Designing a minibinder against a Chloroflexota glutaredoxin family protein

A tryptophan, set between two cysteines at the start of a helix, marked the site on the target, a glutaredoxin family protein from a Chloroflexota bacterium. A helical minibinder of 78 residues was mutated against this surface. All structures and binding effects described here were computed rather than measured, and may be mistaken.

Target sequence: MSMKEVKIYSTPYCPWCKKTKKLLEDNGITYQDFDVAADRTAREEMISKAGQMAVPVIEIDGDFAIGYDEGWLTQKRGL

Starting binder: SREVMRIMRLLREAIRIVRSNPPAERLIRRNRRRARRIARRIAKLKGVSHRDYMRISSLMLRLITLLDSKQDELDAMN

Here is the predicted structure of the unmutated complex.
Amino acid sequence: MSMKEVKIYSTPYCPWCKKTKKLLEDNGITYQDFDVAADRTAREEMISKAGQMAVPVIEIDGDFAIGYDEGWLTQKRGL
Amino acid sequence: SREVMRIMRLLREAIRIVRSNPPAERLIRRNRRRARRIARRIAKLKGVSHRDYMRISSLMLRLITLLDSKQDELDAMN
Repeated sequence: MSMKEVKIYSTPYCPWCKKTKKLLEDNGITYQDFDVAADRTAREEMISKAGQMAVPVIEIDGDFAIGYDEGWLTQKRGL
Repeated sequence: SREVMRIMRLLREAIRIVRSNPPAERLIRRNRRRARRIARRIAKLKGVSHRDYMRISSLMLRLITLLDSKQDELDAMN
């Protein structure tokens, strides 16, 4: 069974991060959550890879979405 | 929103202060505390547009990144 790797760069206080996580959870999608306010390594990785200093940032199989983008998430995950 | 504008102003001022001063434990400690206080106000925001939130989160992460850079400078001095 092949599983896609989903990473979310978020902060605890981010309502749009919460909406993103709920969308994934409602569709049974497993993800790793990185708190970029507390985790410097994750923050630097987000900036380096996505070129953005804002949350949420969602990575699926090396492709990135900046901000809450339900359409992109749906298309990328087959939602 | 008046609170969104106040939060952005506080974040920009904190960024200015940290950027304009040499690395020091007191500078970093005070502004990390300030950042945590602002984060709690952000958490209480209601009805914030996606665009406004992205701007706020960008300013907060810029401040945190700047404080990390100042800590690196301070550590290199010691």

Each variant was compared with the parent sequence, meaning the best design so far, and only improvements were carried forward. Residues belong to the binder unless identified as the target's.

The first variant combined Ser57Leu and Asp68Asn in helix 3. Ser57 had hydrogen-bonded to the backbone of target Val55, while Asp68 lay against target Arg40 and formed a salt bridge with target Arg43. The predicted result for binding was a large loss relative to the parent sequence. No reliable pose emerged. Leucine cannot make serine's hydrogen bond and may have crowded the site, though neither mutation was tested alone.

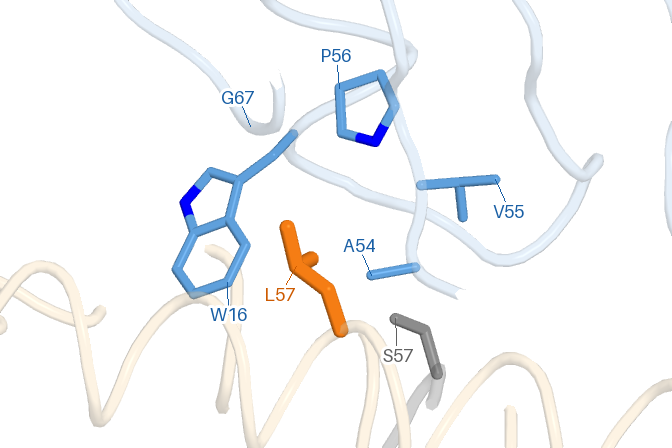
Ser57Leu near target Trp16, Val55 and Gly67, with the old side chain gray, the new one orange and target residues blue. These views use one predicted model apiece and draw its polar contacts as dashes; the discussion ignores those that don't recur across predictions.

Ile42Phe changed a helix 2 residue that had no lasting contact with the target. Honestly, the mutant looked like a step backward in the prediction. The binder could not be placed with confidence, and the contacts offered no explanation.

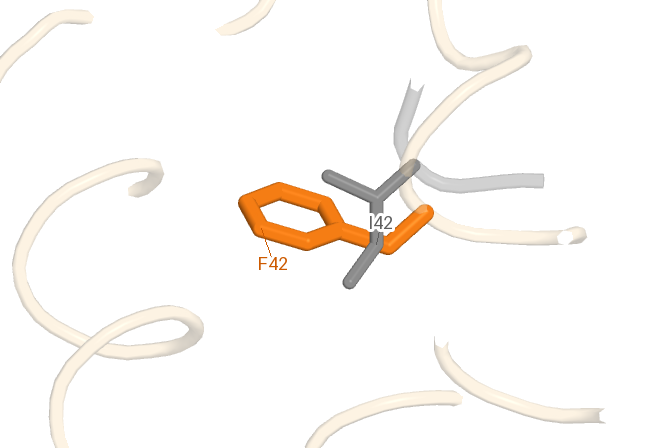
Ile42Phe, with no target residue close enough to be drawn.

Consider Asp68Thr, which removed the negative charge facing target Arg40 and Arg43. It helped predicted binding and entered the parent sequence. Thr68 still rested on target Arg40 and replaced the salt bridge to target Arg43 with a hydrogen bond. A small hydroxyl-bearing side chain apparently suited these arginines without needing an opposite charge.

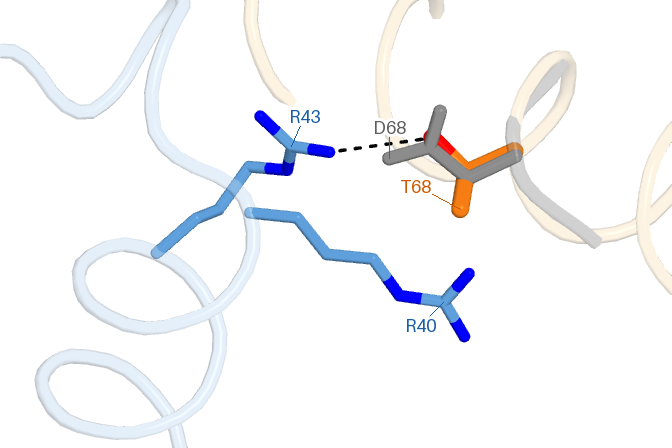
Asp68Thr beside target Arg40 and Arg43.

His50Val and Leu61Val shortened two helix 3 side chains. His50 had touched target Trp16, Gly67 and Tyr68, hydrogen-bonding to the backbone of the last, and Leu61 had covered target Val36, Met53 and Ala54. Computed binding showed a loss against the parent sequence. Val50 made no stable contact, Val61 met target Met53 and Val55, and Ser58 lost its hydrogen bond to the target. Losing histidine's ring and polar contact was a plausible cause, but either mutation could have contributed.

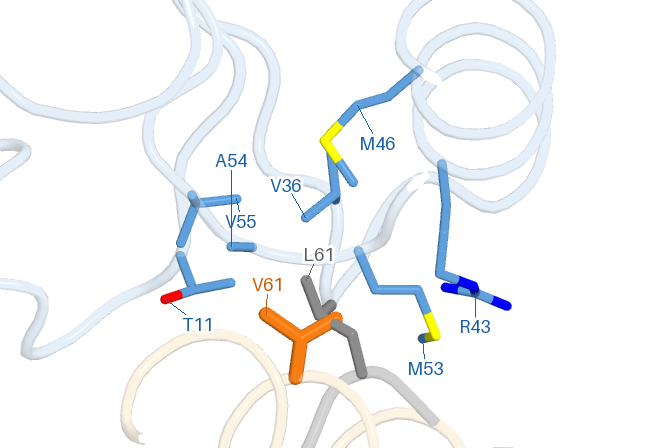
Leu61Val among target Val36, Met53, Ala54 and Val55.

Ser58Ile replaced a helix 3 serine that hydrogen-bonded to the backbone of target Met53. As modelled, this looked like a long step backward. Ile58 leaned on target Ala54, and Ala39, Ile42 and Met60 picked up contacts with target Tyr13. A bulky, branched residue so near the target backbone may have shifted the binder into a poorer fit despite the added contacts.

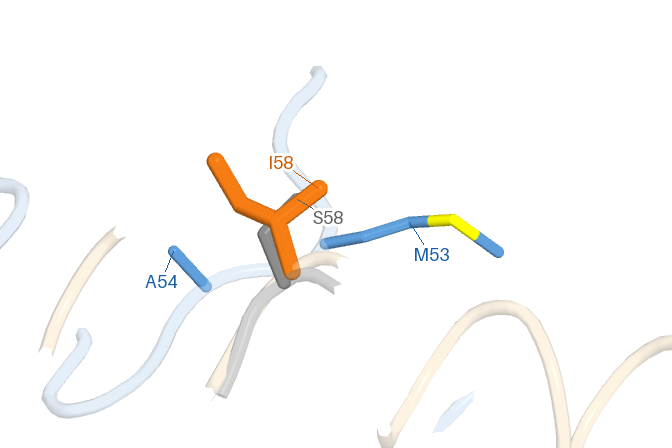
Ser58Ile beside target Met53 and Ala54.

Next came Ala43Leu and Ser49Ala. Ala43, in helix 2, had sat against target Tyr13, while the loop residue Ser49 only grazed target Trp16. The pair badly hurt predicted binding. Leu43 lay on target Pro15 and Lys19 instead, Ala49 held no contact, and Ile64 lost touch with target Arg43. The larger residue at 43 perhaps displaced the binder, although the loop mutation could not be excluded.

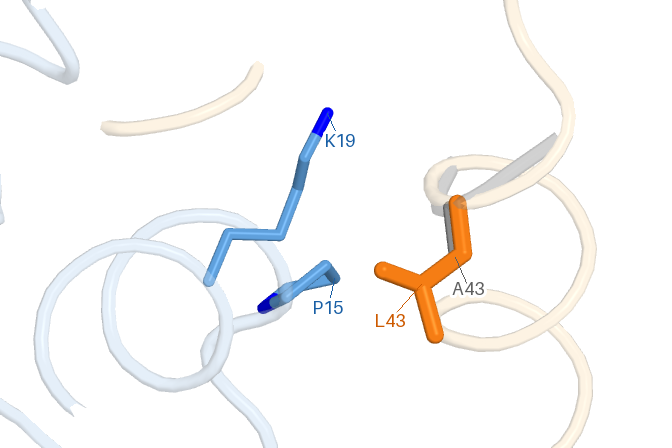
Ala43Leu with target Pro15 and Lys19, the old binder laid onto the new pose.

Ala39Pro was paired with Tyr53Asn. Ala39, in helix 2, had no consistent contact in this parent sequence, and Tyr53, in helix 3, lay across target Cys14, Pro15 and Trp16. The result for predicted binding was a large gain, and both mutations were kept. Pro39 packed against target Tyr13. Asn53 still touched target Trp16 and hydrogen-bonded to the backbones of target Trp16 and Val55. Nearby, binder Arg40 reached target Tyr13, Ile42 met target Pro15, and the Val48 backbone hydrogen-bonded to target Trp16. Exchanging a large ring for a short amide may have let the binder settle closer while satisfying backbone polar groups, but the gain belonged to the pair.

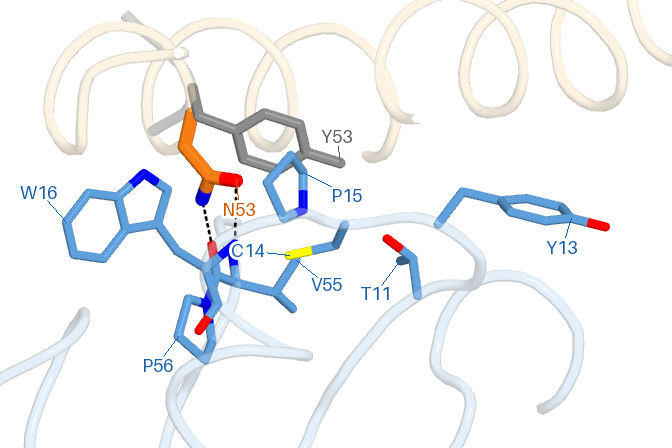
Tyr53Asn with target Cys14, Pro15, Trp16 and Val55.

Ser58Ala, Leu61Ile and Arg62Asn altered the stretch of helix 3 facing target Met53. Ser58 had bonded to that residue's backbone, Arg62 had brushed it, and Leu61 had contacted it along with target Val36 and Ala54. The triple mutant looked like an improvement in the calculations and became the parent sequence. Ala58 sat on target Ala54, Ile61 spanned target Val36, Arg43 and Met53, and Asn62 rested on target Met53. Better packing across the three positions probably outweighed the lost hydrogen bond.

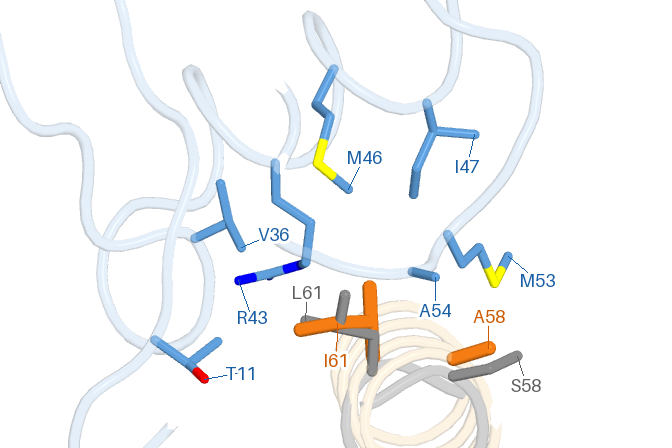
Leu61Ile and Ser58Ala with target Val36, Arg43, Met53 and Ala54.

Take Pro39Ala and Ile61Leu, which restored two starting residues. Pro39 had contacted target Tyr13, and Ile61 target Val36, Arg43 and Met53. Together the mutations sharply weakened predicted binding. Ala39 still touched target Tyr13, but Leu61 reached only target Met53 and Ala54, and Ala58, Asn62 and Ile64 each lost a contact. Leucine and isoleucine differ only in branching, so the disruption suggested that shape mattered at 61.

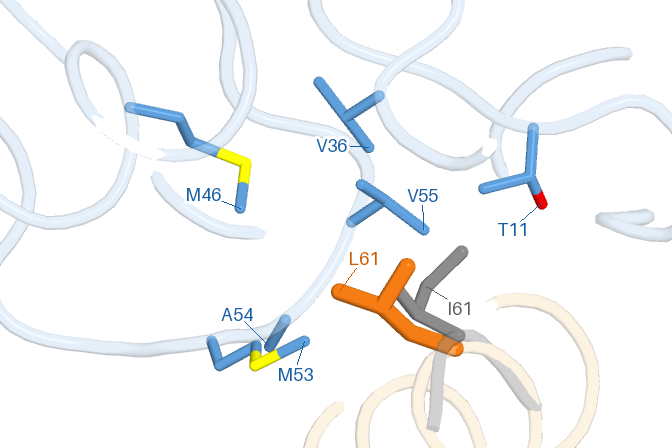
Ile61Leu with target Val36, Met53 and Ala54, the old binder laid onto the new pose.

Thr68Ile changed the residue that lay on target Arg40 and hydrogen-bonded to target Arg43. Modelled binding showed a large loss relative to the parent sequence. Ile68 scarcely met either arginine. Isoleucine branches as threonine does but is larger and lacks the hydroxyl, so this charged patch probably favored a small polar partner.

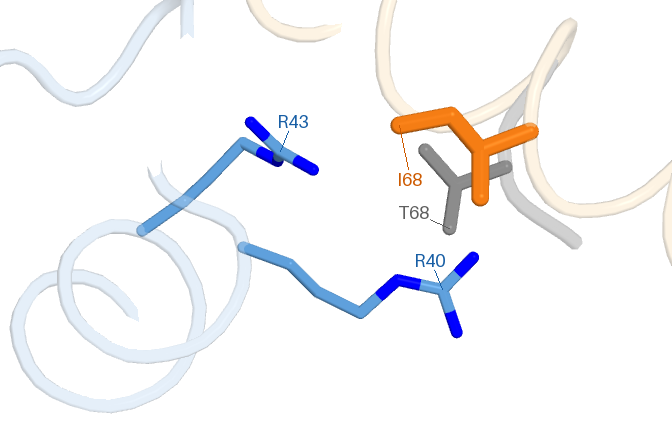
Thr68Ile beside target Arg40 and Arg43.

Asn53Glu replaced the amide that bridged the backbones of target Trp16 and Val55. Frankly, the mutant looked like a major setback in the prediction. Glu53 touched target Pro15 and Trp16 and hydrogen-bonded to the tryptophan, but the backbone bridge was gone. So were the Val48 bond to target Trp16, the Ala43 contact with target Tyr13 and the Met54 contact with target Val55. Glutamate, longer, charged and without an amide donor, likely could not reproduce asparagine's fit.

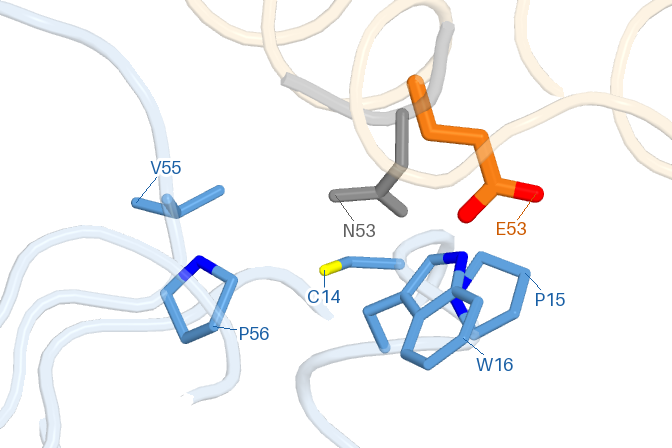
Asn53Glu with target Pro15, Trp16 and Val55.

Then there was Asn62Glu, at a position resting on target Met53. It made little difference to predicted binding and was not kept. Glu62 held the same contact, and binder Arg40 gained one with target Tyr13. Position 62 seemed exposed enough to tolerate a charge.

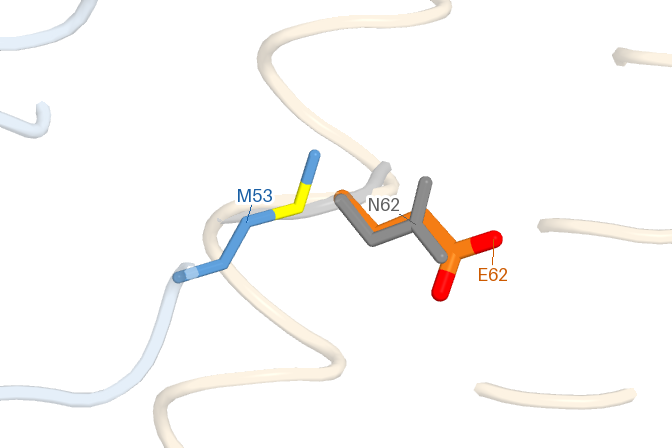
Asn62Glu beside target Met53.

Ser57Leu, Ile61Pro and Thr65Ile all fell in helix 3. Ser57 had touched and hydrogen-bonded to target Val55, Ile61 had covered target Val36, Arg43 and Met53, and Thr65 had skimmed target Arg43, Ile47 and Met53. The computed result was a heavy loss in binding, with no dependable pose. Proline in mid-helix could have bent the binding face, and leucine removed the hydroxyl at 57, but the effects were inseparable.

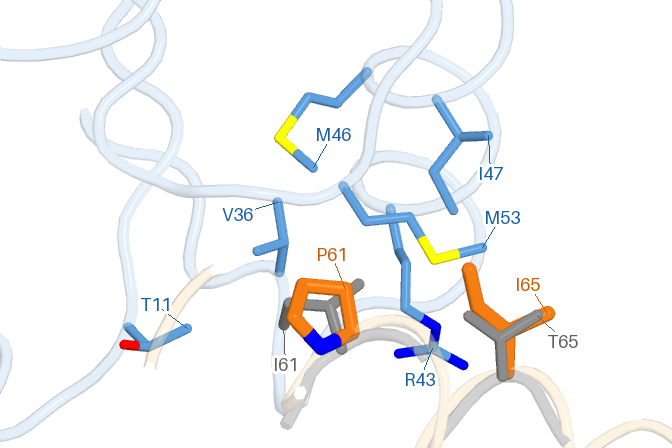
Ile61Pro and Thr65Ile with target Val36, Arg43, Ile47 and Met53, the variant laid onto the earlier design's pose.

Met54Tyr, Ser57Gly and Ile64Val changed the same helix. Met54 had lain across target Ala54, Val55, Ile66 and Gly67, Ser57 had bonded to target Val55, and Ile64 had met target Ala37 and Arg43. This mutant looked like a big step backward in predicted binding, and its placement was uncertain. A rigid ring at 54, helix-loosening glycine at 57 or shorter reach at 64 could each have contributed.

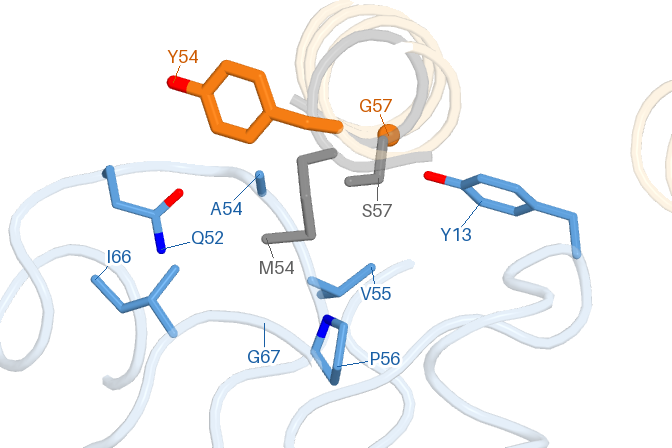
Met54Tyr and Ser57Gly with target Ala54, Val55, Ile66 and Gly67.

Consider Val48Ala with Ile61Ser. The loop residue Val48 had touched target Pro15 and bonded through its backbone to target Trp16, while Ile61 lay among target Val36, Arg43 and Met53. The mutations greatly hurt predicted binding and left no trustworthy pose. Both removed nonpolar surface from the interface, which was the likely cost.

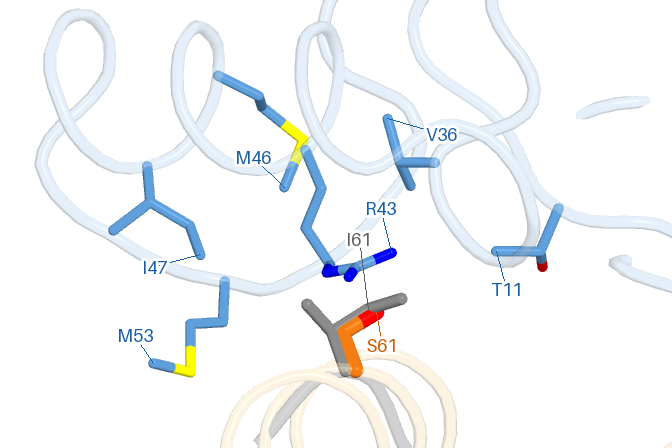
Ile61Ser with target Val36, Arg43 and Met53, the variant laid onto the earlier design's pose.

Pro39Ala and Lys44Ala altered helix 2, where Pro39 touched target Tyr13 and Lys44 had no regular partner. Predicted binding came out about level with the parent sequence, which was retained. Ala39 kept the contact, Ala44 made none, and Ile42 moved from target Pro15 to target Tyr13. Met60 also reached that tyrosine, and Ala58 met target Met53. Proline thus appeared dispensable, pointing indirectly to Tyr53Asn in the earlier large gain and to Ile61Leu in the loss from the double reversion.

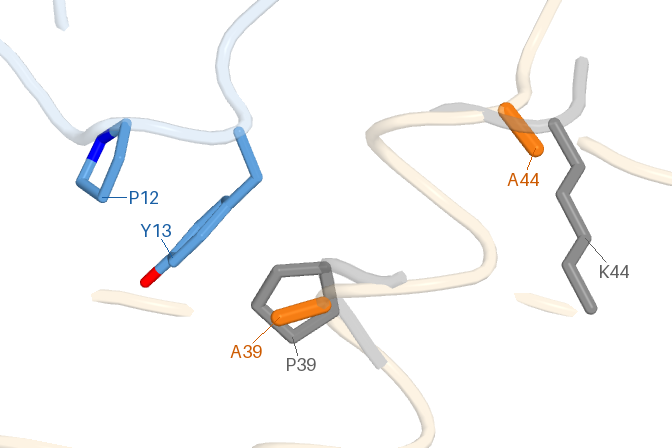
Pro39Ala and Lys44Ala with target Pro12 and Tyr13.

Ile42Leu and Asn62Ile replaced residues lying on target Pro15 and Met53, respectively. The mutant looked like a step backward as modelled. Both new residues kept those partners, binder Arg40 reached target Tyr13, and Ile61 took over from Ala58 against target Ala54. These small shifts did not explain the loss.

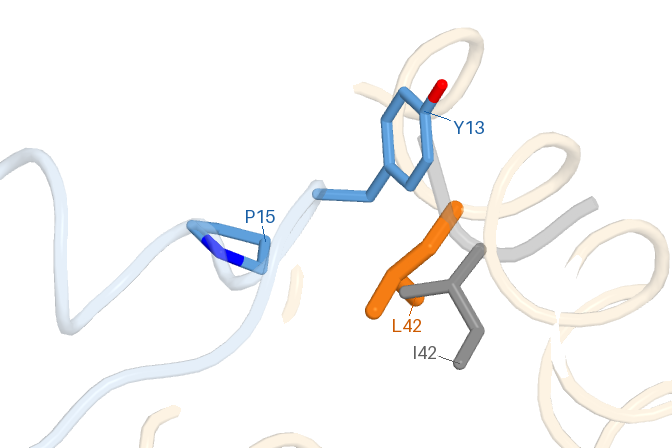
Ile42Leu with target Tyr13 and Pro15.

The best design carried Ala39Pro, Tyr53Asn, Ser58Ala, Leu61Ile, Arg62Asn and Asp68Thr. It was predicted to bind far better than the start, with a confidently modelled interface.

Final binder: SREVMRIMRLLREAIRIVRSNPPAERLIRRNRRRARRIPRRIAKLKGVSHRDNMRISALMINLITLLTSKQDELDAMN

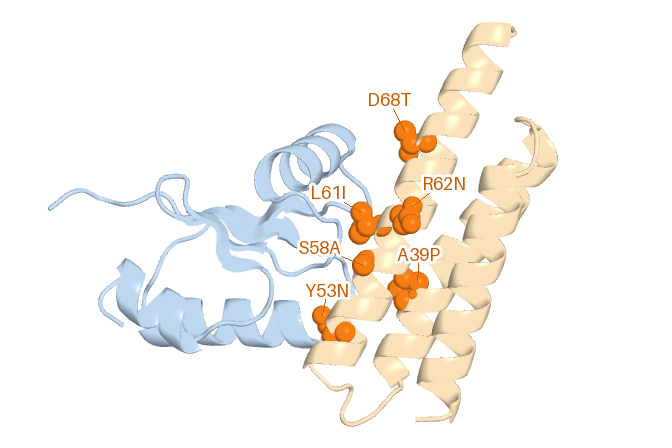
The whole final complex, with the target pale blue, the binder pale orange and side chains that differ from the start as orange spheres.

For this target, the predictions favored a helix 3 that offered polar groups to the exposed target backbone: His50 to target Tyr68, Asn53 to target Trp16 and Val55, and Ser57 to target Val55. Around these they favored fitted nonpolar packing from Val48, Met54, Ile61 and Ile64, with small residues at 43 and 58. At the target's arginines, Thr68 was preferred to aspartate or isoleucine, while Asp72, never varied, kept a salt bridge to target Arg40. Position 39 appeared to accept proline or alanine, and 62 asparagine or glutamate. The clearest things to avoid were glutamate at 53, isoleucine at 58 or 68, and phenylalanine at 42. Combined mutations argued, less directly, against replacing His50, Ser57 or Ile61.